The starting design is a 124-residue nanobody modelled against a bacterial DUF218 domain-containing protein, lying across a helical face and the edge of a strand. All structures and binding effects here are computed, not measured.

Target: MVLEGPRLEGFIVLGAPVNPQGKPGRVARLRLVHALNLWRQGGAHGYILLTGGQRPGTYISEAQAMAGYALAWAEESWGLDFRVHLTTRLIVEENSLNTAASARNTLVLVQDLSLKEVGLVSDSLHMRRAHHLFRRHFRHHPINLYPLPVPGVLKHYWQNRRYLWLSKMALREGGAWLKLLGHRALFWRRGLR

Starting nanobody: QVQLQESGGGLVQPGGSLRLSCAASGFTVSDYFMSWVRQAPEKGLEWVSTINKNTNPGYYKDSVKGRFTVSRDNAKNTLYLQMNSLKPEDAAQYYCAREPVRVFSNPLDPKPLRGQGTQVTVSS

Modelled complex:
Amino acid sequence: MVLEGPRLEGFIVLGAPVNPQGKPGRVARLRLVHALNLWRQGGAHGYILLTGGQRPGTYISEAQAMAGYALAWAEESWGLDFRVHLTTRLIVEENSLNTAASARNTLVLVQDLSLKEVGLVSDSLHMRRAHHLFRRHFRHHPINLYPLPVPGVLKHYWQNRRYLWLSKMALREGGAWLKLLGHRALFWRRGLR
Amino acid sequence: QVQLQESGGGLVQPGGSLRLSCAASGFTVSDYFMSWVRQAPEKGLEWVSTINKNTNPGYYKDSVKGRFTVSRDNAKNTLYLQMNSLKPEDAAQYYCAREPVRVFSNPLDPKPLRGQGTQVTVSS
Repeated sequence: MVLEGPRLEGFIVLGAPVNPQGKPGRVARLRLVHALNLWRQGGAHGYILLTGGQRPGTYISEAQAMAGYALAWAEESWGLDFRVHLTTRLIVEENSLNTAASARNTLVLVQDLSLKEVGLVSDSLHMRRAHHLFRRHFRHHPINLYPLPVPGVLKHYWQNRRYLWLSKMALREGGAWLKLLGHRALFWRRGLR
Repeated sequence: QVQLQESGGGLVQPGGSLRLSCAASGFTVSDYFMSWVRQAPEKGLEWVSTINKNTNPGYYKDSVKGRFTVSRDNAKNTLYLQMNSLKPEDAAQYYCAREPVRVFSNPLDPKPLRGQGTQVTVSS
């Protein structure tokens, strides 16, 4: 199968809260599986950059939880040879506790690896804000950033009557946007650096 | 100087239990993703389980899920595989392995590492 558009050299997968067992929750699993499938369809040559730190009160970073899941999933889905190959393409970035930090820290990785064509994987609820933050950090570098939203996340939760979860996610994204906009407004009002 | 040494294999009846050990030297086990793999006669290597570098959430191949438990003891720098309800198809040479997964903040680029293995035999 040949993907339309440029061959992606990297896939940035944004983390999400881990479950109580220290494994990725449903959102992170859906992002990760989508990234792995796109990576495989493109020939499995690119890097997979997993980003997300350890939140207070948890025992593992989001990026580490995703890495463990990715290896197990790849072996079950594609066999040991592909799992072994994946171990050479995964990079765990676990110092980021928010999306803006993920943009900064993954930029360093992308530059270190000299990647030019990079996908950003997130769900549709988060993608617009994530893409905005990543473009801000990447804009003065010779790097093309491609949004790769996970299809069907909202439909899945709607069909499974998870309306409280959908409301919670929408409020979280709205609050994150307000915080971002409020920080910029405060900065401009002071006229300071 | 960097080594993995497996032990604890042996002969067991179907339904029995064994605990494999993997002692590490030259590096700290808890800094890496660590895995158990196995190889039965006339078969290729098969992944069994993986443990994340900082905690004990294990990942398992579906055929061993619920029967096998991977863990580590940081004080002894040792990885374990507890195998319960053993079946004849579990008979294999078992190896522990250090995964070469790169961590951004770690200055070392890990290389793959595997021990010489320990034999598990299941016979009636």

Numbering is sequential along each chain and follows no antibody scheme. In CDR1, F33 rests on target Q64 and A67. CDR2 covers the same helix and the loops around target K23 and I60. Binder S35, W47, T50 and E99 gather around target R83, while R102 and F104 in CDR3 form backbone hydrogen bonds with target V92. Each substitution is made on the best design so far, which I call the working design.

K53R in CDR2 is predicted to favor binding. Arginine keeps lysine's packing against target Q64 and its salt bridge to target E94, and its backbone now hydrogen-bonds to Q64, which may account for the gain. This becomes the working design.

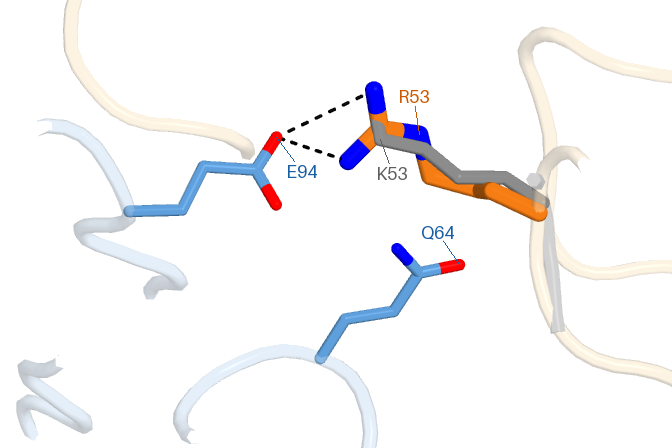
K53R beside target Q64 and E94, with the old side chain gray, the new one orange and target residues blue. Here and below, any dashes link polar atoms that lie close in one sampled model; a bond that most other predictions lack is treated as absent in the text.

For V103D in CDR3, the computed verdict is a large loss. Valine only grazes target V92 and E94, and the variant cannot be placed reliably. Possibly a carboxylate is unwelcome so near the acidic E94.

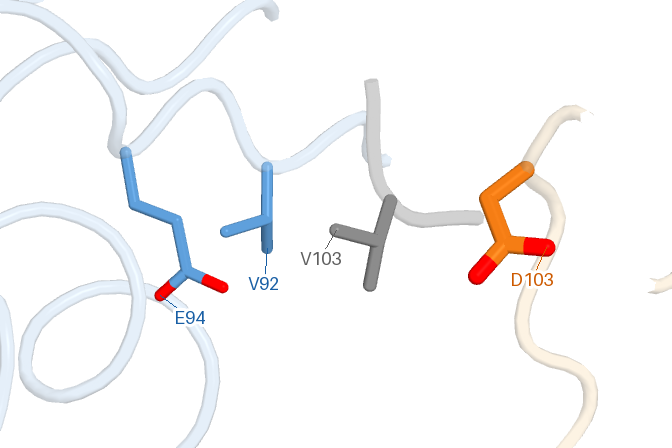
V103D laid onto the earlier pose, with target V92 and E94.

The R53A variant is expected to bind about as strongly as the working design. Alanine retains only the backbone bond to target Q64. Binder N52 and P57 lose some packing, while F33 picks up target L71 and V92. The salt bridge therefore looks dispensable, though R53 stays.

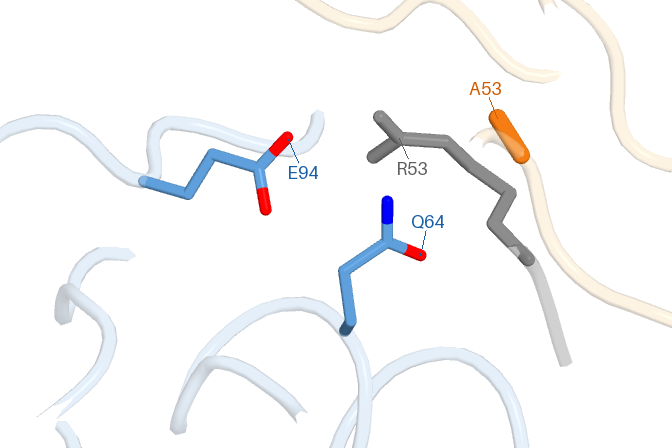
R53A with target Q64 and E94.

With Y59P in CDR2, modelled binding is far weaker. The binder's tyrosine lies against target K23, G68, Y69 and A72 and hydrogen-bonds to the backbone of A65. Proline reaches only A72. Binder P57 also leaves its target loop and K61 loses its salt bridge to target E75, suggesting that the disturbance spreads.

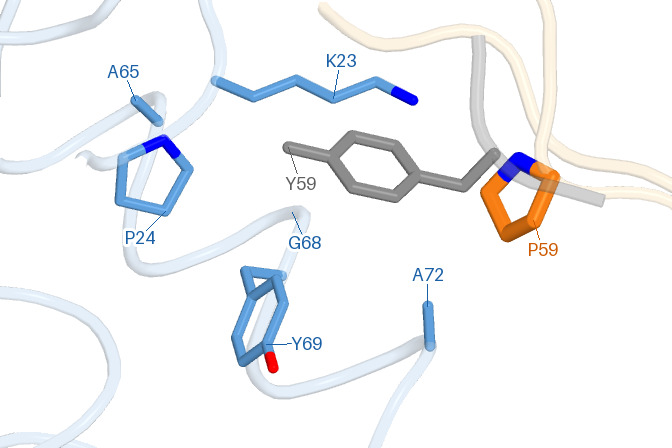
Y59P with target K23, A65, G68, Y69 and A72.

The Y59V variant is predicted to associate with the target far less readily. Valine touches only target G68, and binder P57 again loses target G22 and K23. Since valine lacks proline's backbone restriction, the missing phenol ring is the likelier shared cause.

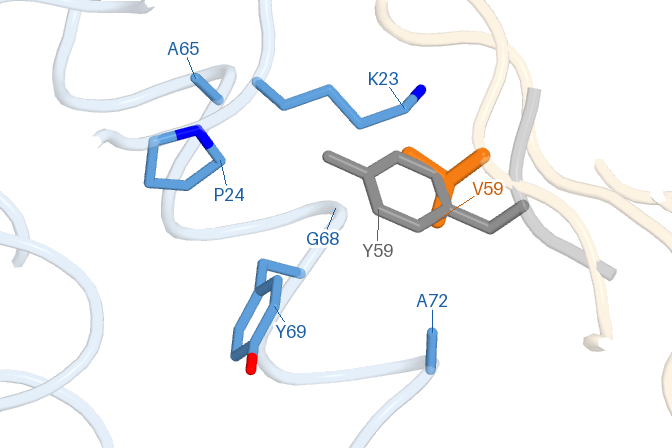
Y59V with target K23, A65, G68, Y69 and A72.

S35K in CDR1 strongly disfavors binding in the prediction. Serine hydrogen-bonds to target R83, whereas lysine would bring a long, positive side chain up to that arginine. Crowding and repulsion are plausible, but there is no trustworthy pose to check.

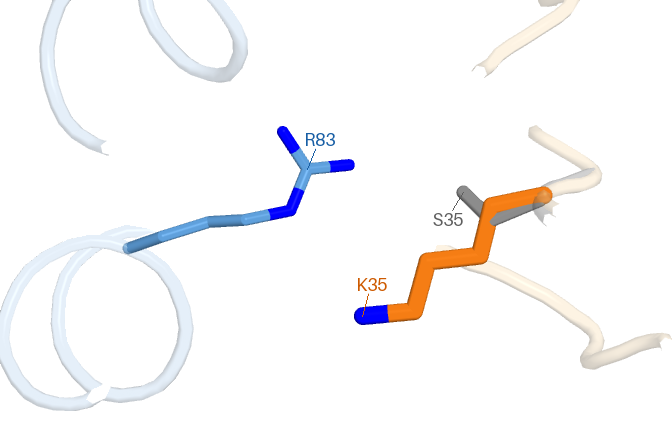
S35K laid onto the earlier pose, with target R83.

For Y59H, the predicted verdict is a loss. Histidine holds on to target K23 and G68 but gives up Y69, A72 and the bond to A65. Elsewhere, binder S105 gains a hydrogen bond to target N95. The penalty is milder than with proline or valine, so a smaller ring seems to do part of tyrosine's job.

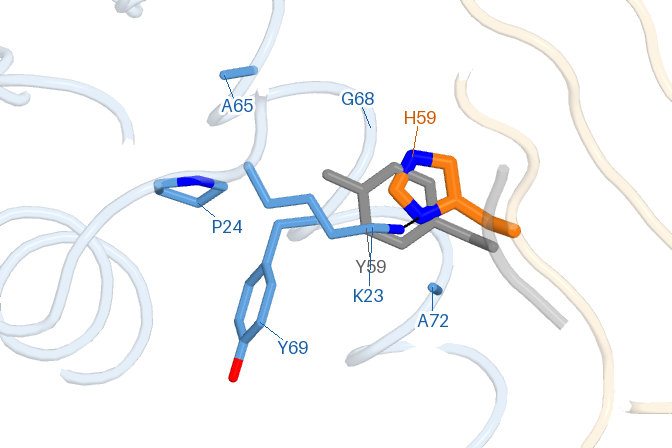
Y59H with target K23, A65, G68, Y69 and A72.

The R53H variant is expected to bind less strongly. Histidine still leans on target Q64 but loses the backbone bond and the E94 salt bridge, while binder V103 settles against target V92. Alanine manages without that bridge, so the ring's fit may matter more than the lost charge.

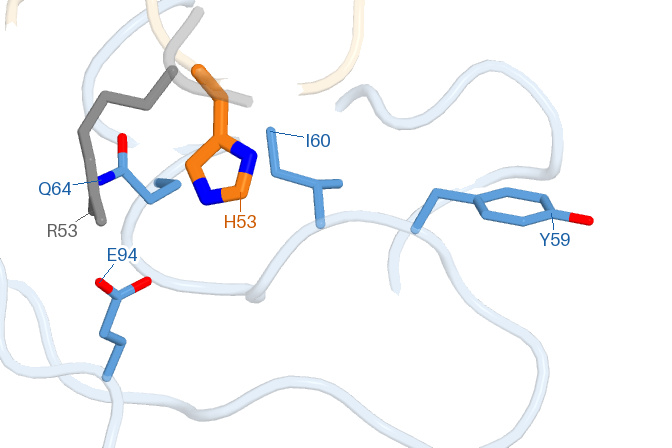
R53H with target Y59, I60, Q64 and E94.

With F33W in CDR1, computed binding is much weaker. Phenylalanine fits against target Q64 and A67, and the larger indole may not have room on that helix. This remains a guess, because the variant's placement is uncertain.

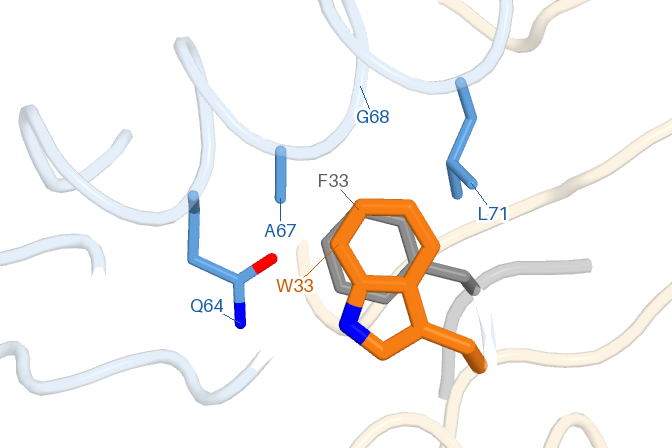
F33W with target Q64, A67, G68 and L71.

The P57V variant, altered in CDR2, is predicted to associate far more readily. Valine keeps proline's contacts with target G22 and K23 and adds the target's Y59, spanning two loops. The binder's own Y59 gains a hydrogen bond to the backbone of target Y69. Added nonpolar contact and a freer backbone may both help CDR2 settle. The working design now carries K53R and P57V.

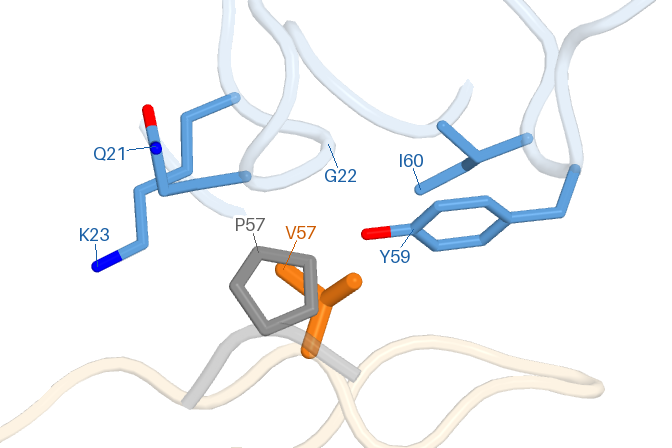
P57V with target G22, K23, Y59 and I60.

Y59V on this new background is predicted to disfavor binding. Valine reaches target G68 and A72 but loses K23, Y69 and the hydrogen bonds to the helix backbone. Binder V57 also slips off K23, and N52 loses its bond to target Q64. The cost is smaller than before, but tyrosine is still preferred.

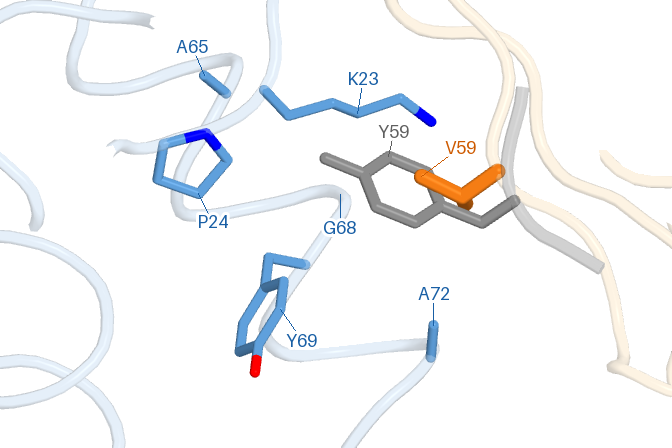
Y59V with target K23, A65, G68, Y69 and A72.

For V103W, the computed verdict is a large loss. Tryptophan merely brushes target L90, in place of valine's light contact with V92 and E94. Binder S35 loses its bond to target R83, and N52 and R53 stop packing against target Q64. The bulk appears to shift the nanobody while adding little contact.

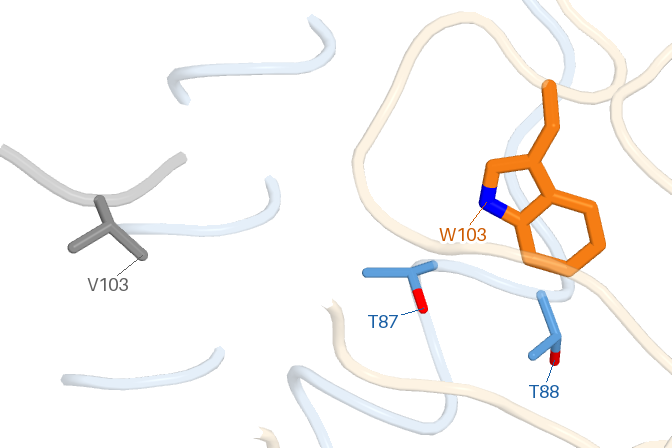
V103W with target T87 and T88, the old binder laid onto the new pose.

The T55G variant, altered in CDR2, is expected to bind less strongly. Threonine rests on target I60, while glycine only skims Q64. Binder V57 takes up I60, but binder Y59 loses its bond to target Y69. Glycine may leave the loop too loose.

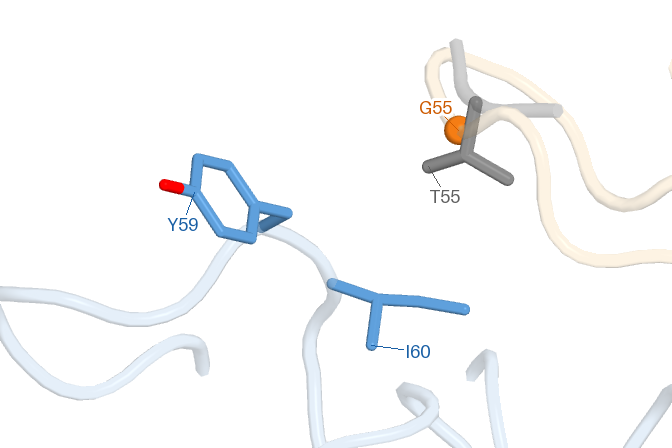
T55G with target Y59 and I60.

With R53H, now alongside V57, modelled binding is weaker. This time histidine hydrogen-bonds to target Q64 and E94, but it again lacks arginine's backbone bond and salt bridge. Contact with target I60 passes from binder N52 to V57. Arginine and alanine both make the backbone bond while lysine and histidine do not, so it may be what separates them.

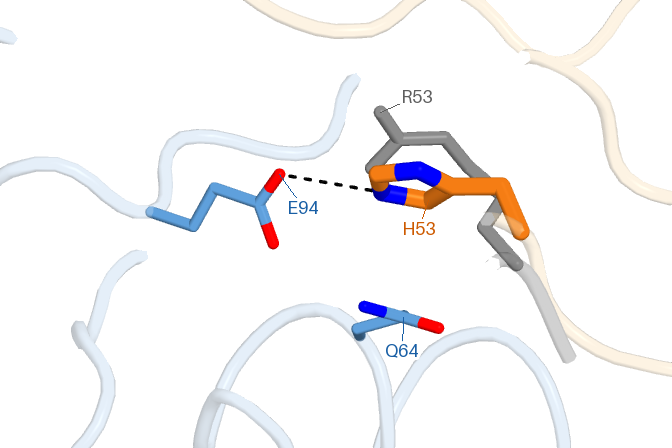
R53H with target Q64 and E94.

The T55Y variant is predicted to associate about as readily as the working design. Tyrosine keeps target I60, adds packing with target Y59 and Q64, and hydrogen-bonds to Q54 and the S61 backbone. Binder V57 also gains I60. However, binder N52 loses its packing on Q64, and binder Y59 loses target A72 and the Y69 bond. These changes seem to cancel, and T55 stays.

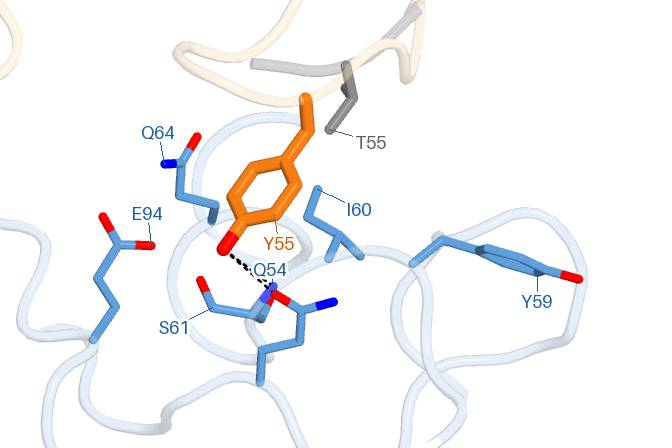
T55Y with target Q54, Y59, I60, S61 and Q64.

N52L in CDR2 is predicted to favor binding. Asparagine touches target I60 and Q64 and hydrogen-bonds to the Q64 backbone. Leucine instead lies against Q64 and G68, and binder F33 extends to target L71. Glycine leaves an open patch on a helix, and covering it may outweigh the losses, which include the contacts of binder S35, W47 and V101 with target R83, A72 and T87, respectively. N52L is kept.

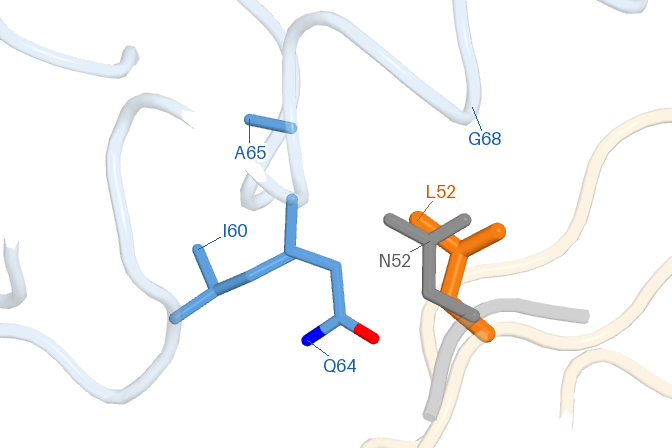
N52L with target I60, Q64, A65 and G68.

For F33K, the computed verdict is a large loss. Phenylalanine now covers target Q64, A67 and L71, and the lysine variant has no dependable pose. A flexible, charged side chain is presumably a poor match for this largely nonpolar patch.

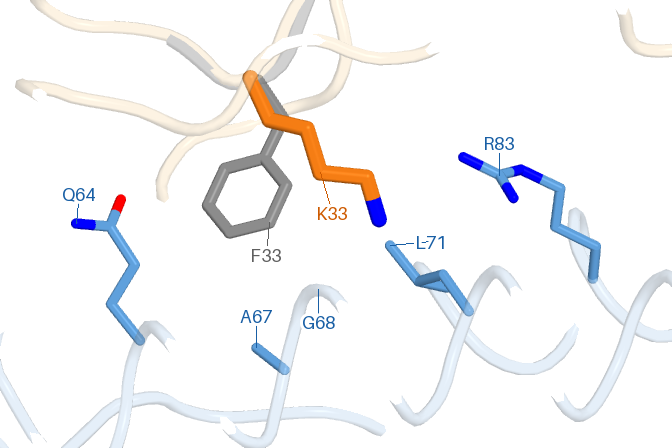
F33K laid onto the earlier pose, with target Q64, A67, L71 and R83.

The best design of the series combines N52L, K53R and P57V. It is predicted to bind far better than the start, with a confidently modelled interface.

Final nanobody: QVQLQESGGGLVQPGGSLRLSCAASGFTVSDYFMSWVRQAPEKGLEWVSTILRNTNVGYYKDSVKGRFTVSRDNAKNTLYLQMNSLKPEDAAQYYCAREPVRVFSNPLDPKPLRGQGTQVTVSS

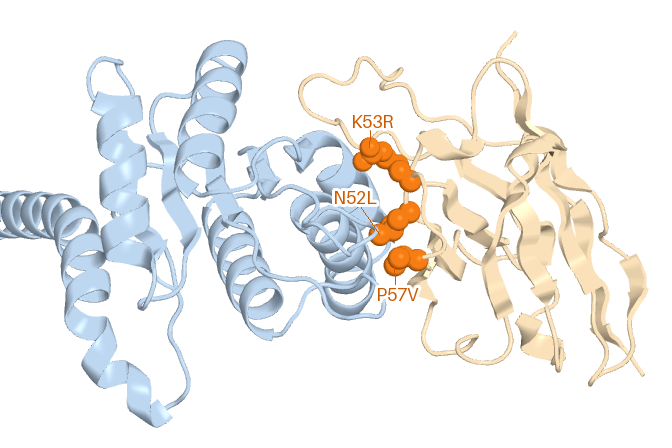
The final complex, with the target pale blue, the binder pale orange and the side chains changed by N52L, K53R and P57V as orange spheres.

Against this target, the predictions favor close, mostly nonpolar packing along the helix from Q64 to A72. On the binder, that means phenylalanine at 33, leucine at 52 and tyrosine at 59, with valine at 57 bridging the neighboring target loops. Position 53 accepts arginine or alanine, apparently because its backbone bond matters more than its charge, and position 55 accepts threonine or tyrosine.

The final model also keeps binder W47, T50 and E99 around target R83, binder K61 paired with target E75, and binder R102 and F104 along the strand at target V92. These positions are never varied, so their importance is inferred from contacts alone.

In the binder, the predictions disfavor tryptophan or lysine at 33, lysine at 35, histidine at 53, glycine at 55, and proline, valine or histidine at 59. They also disfavor aspartate or tryptophan at 103, so a residue that hardly touches the target is not necessarily free to change.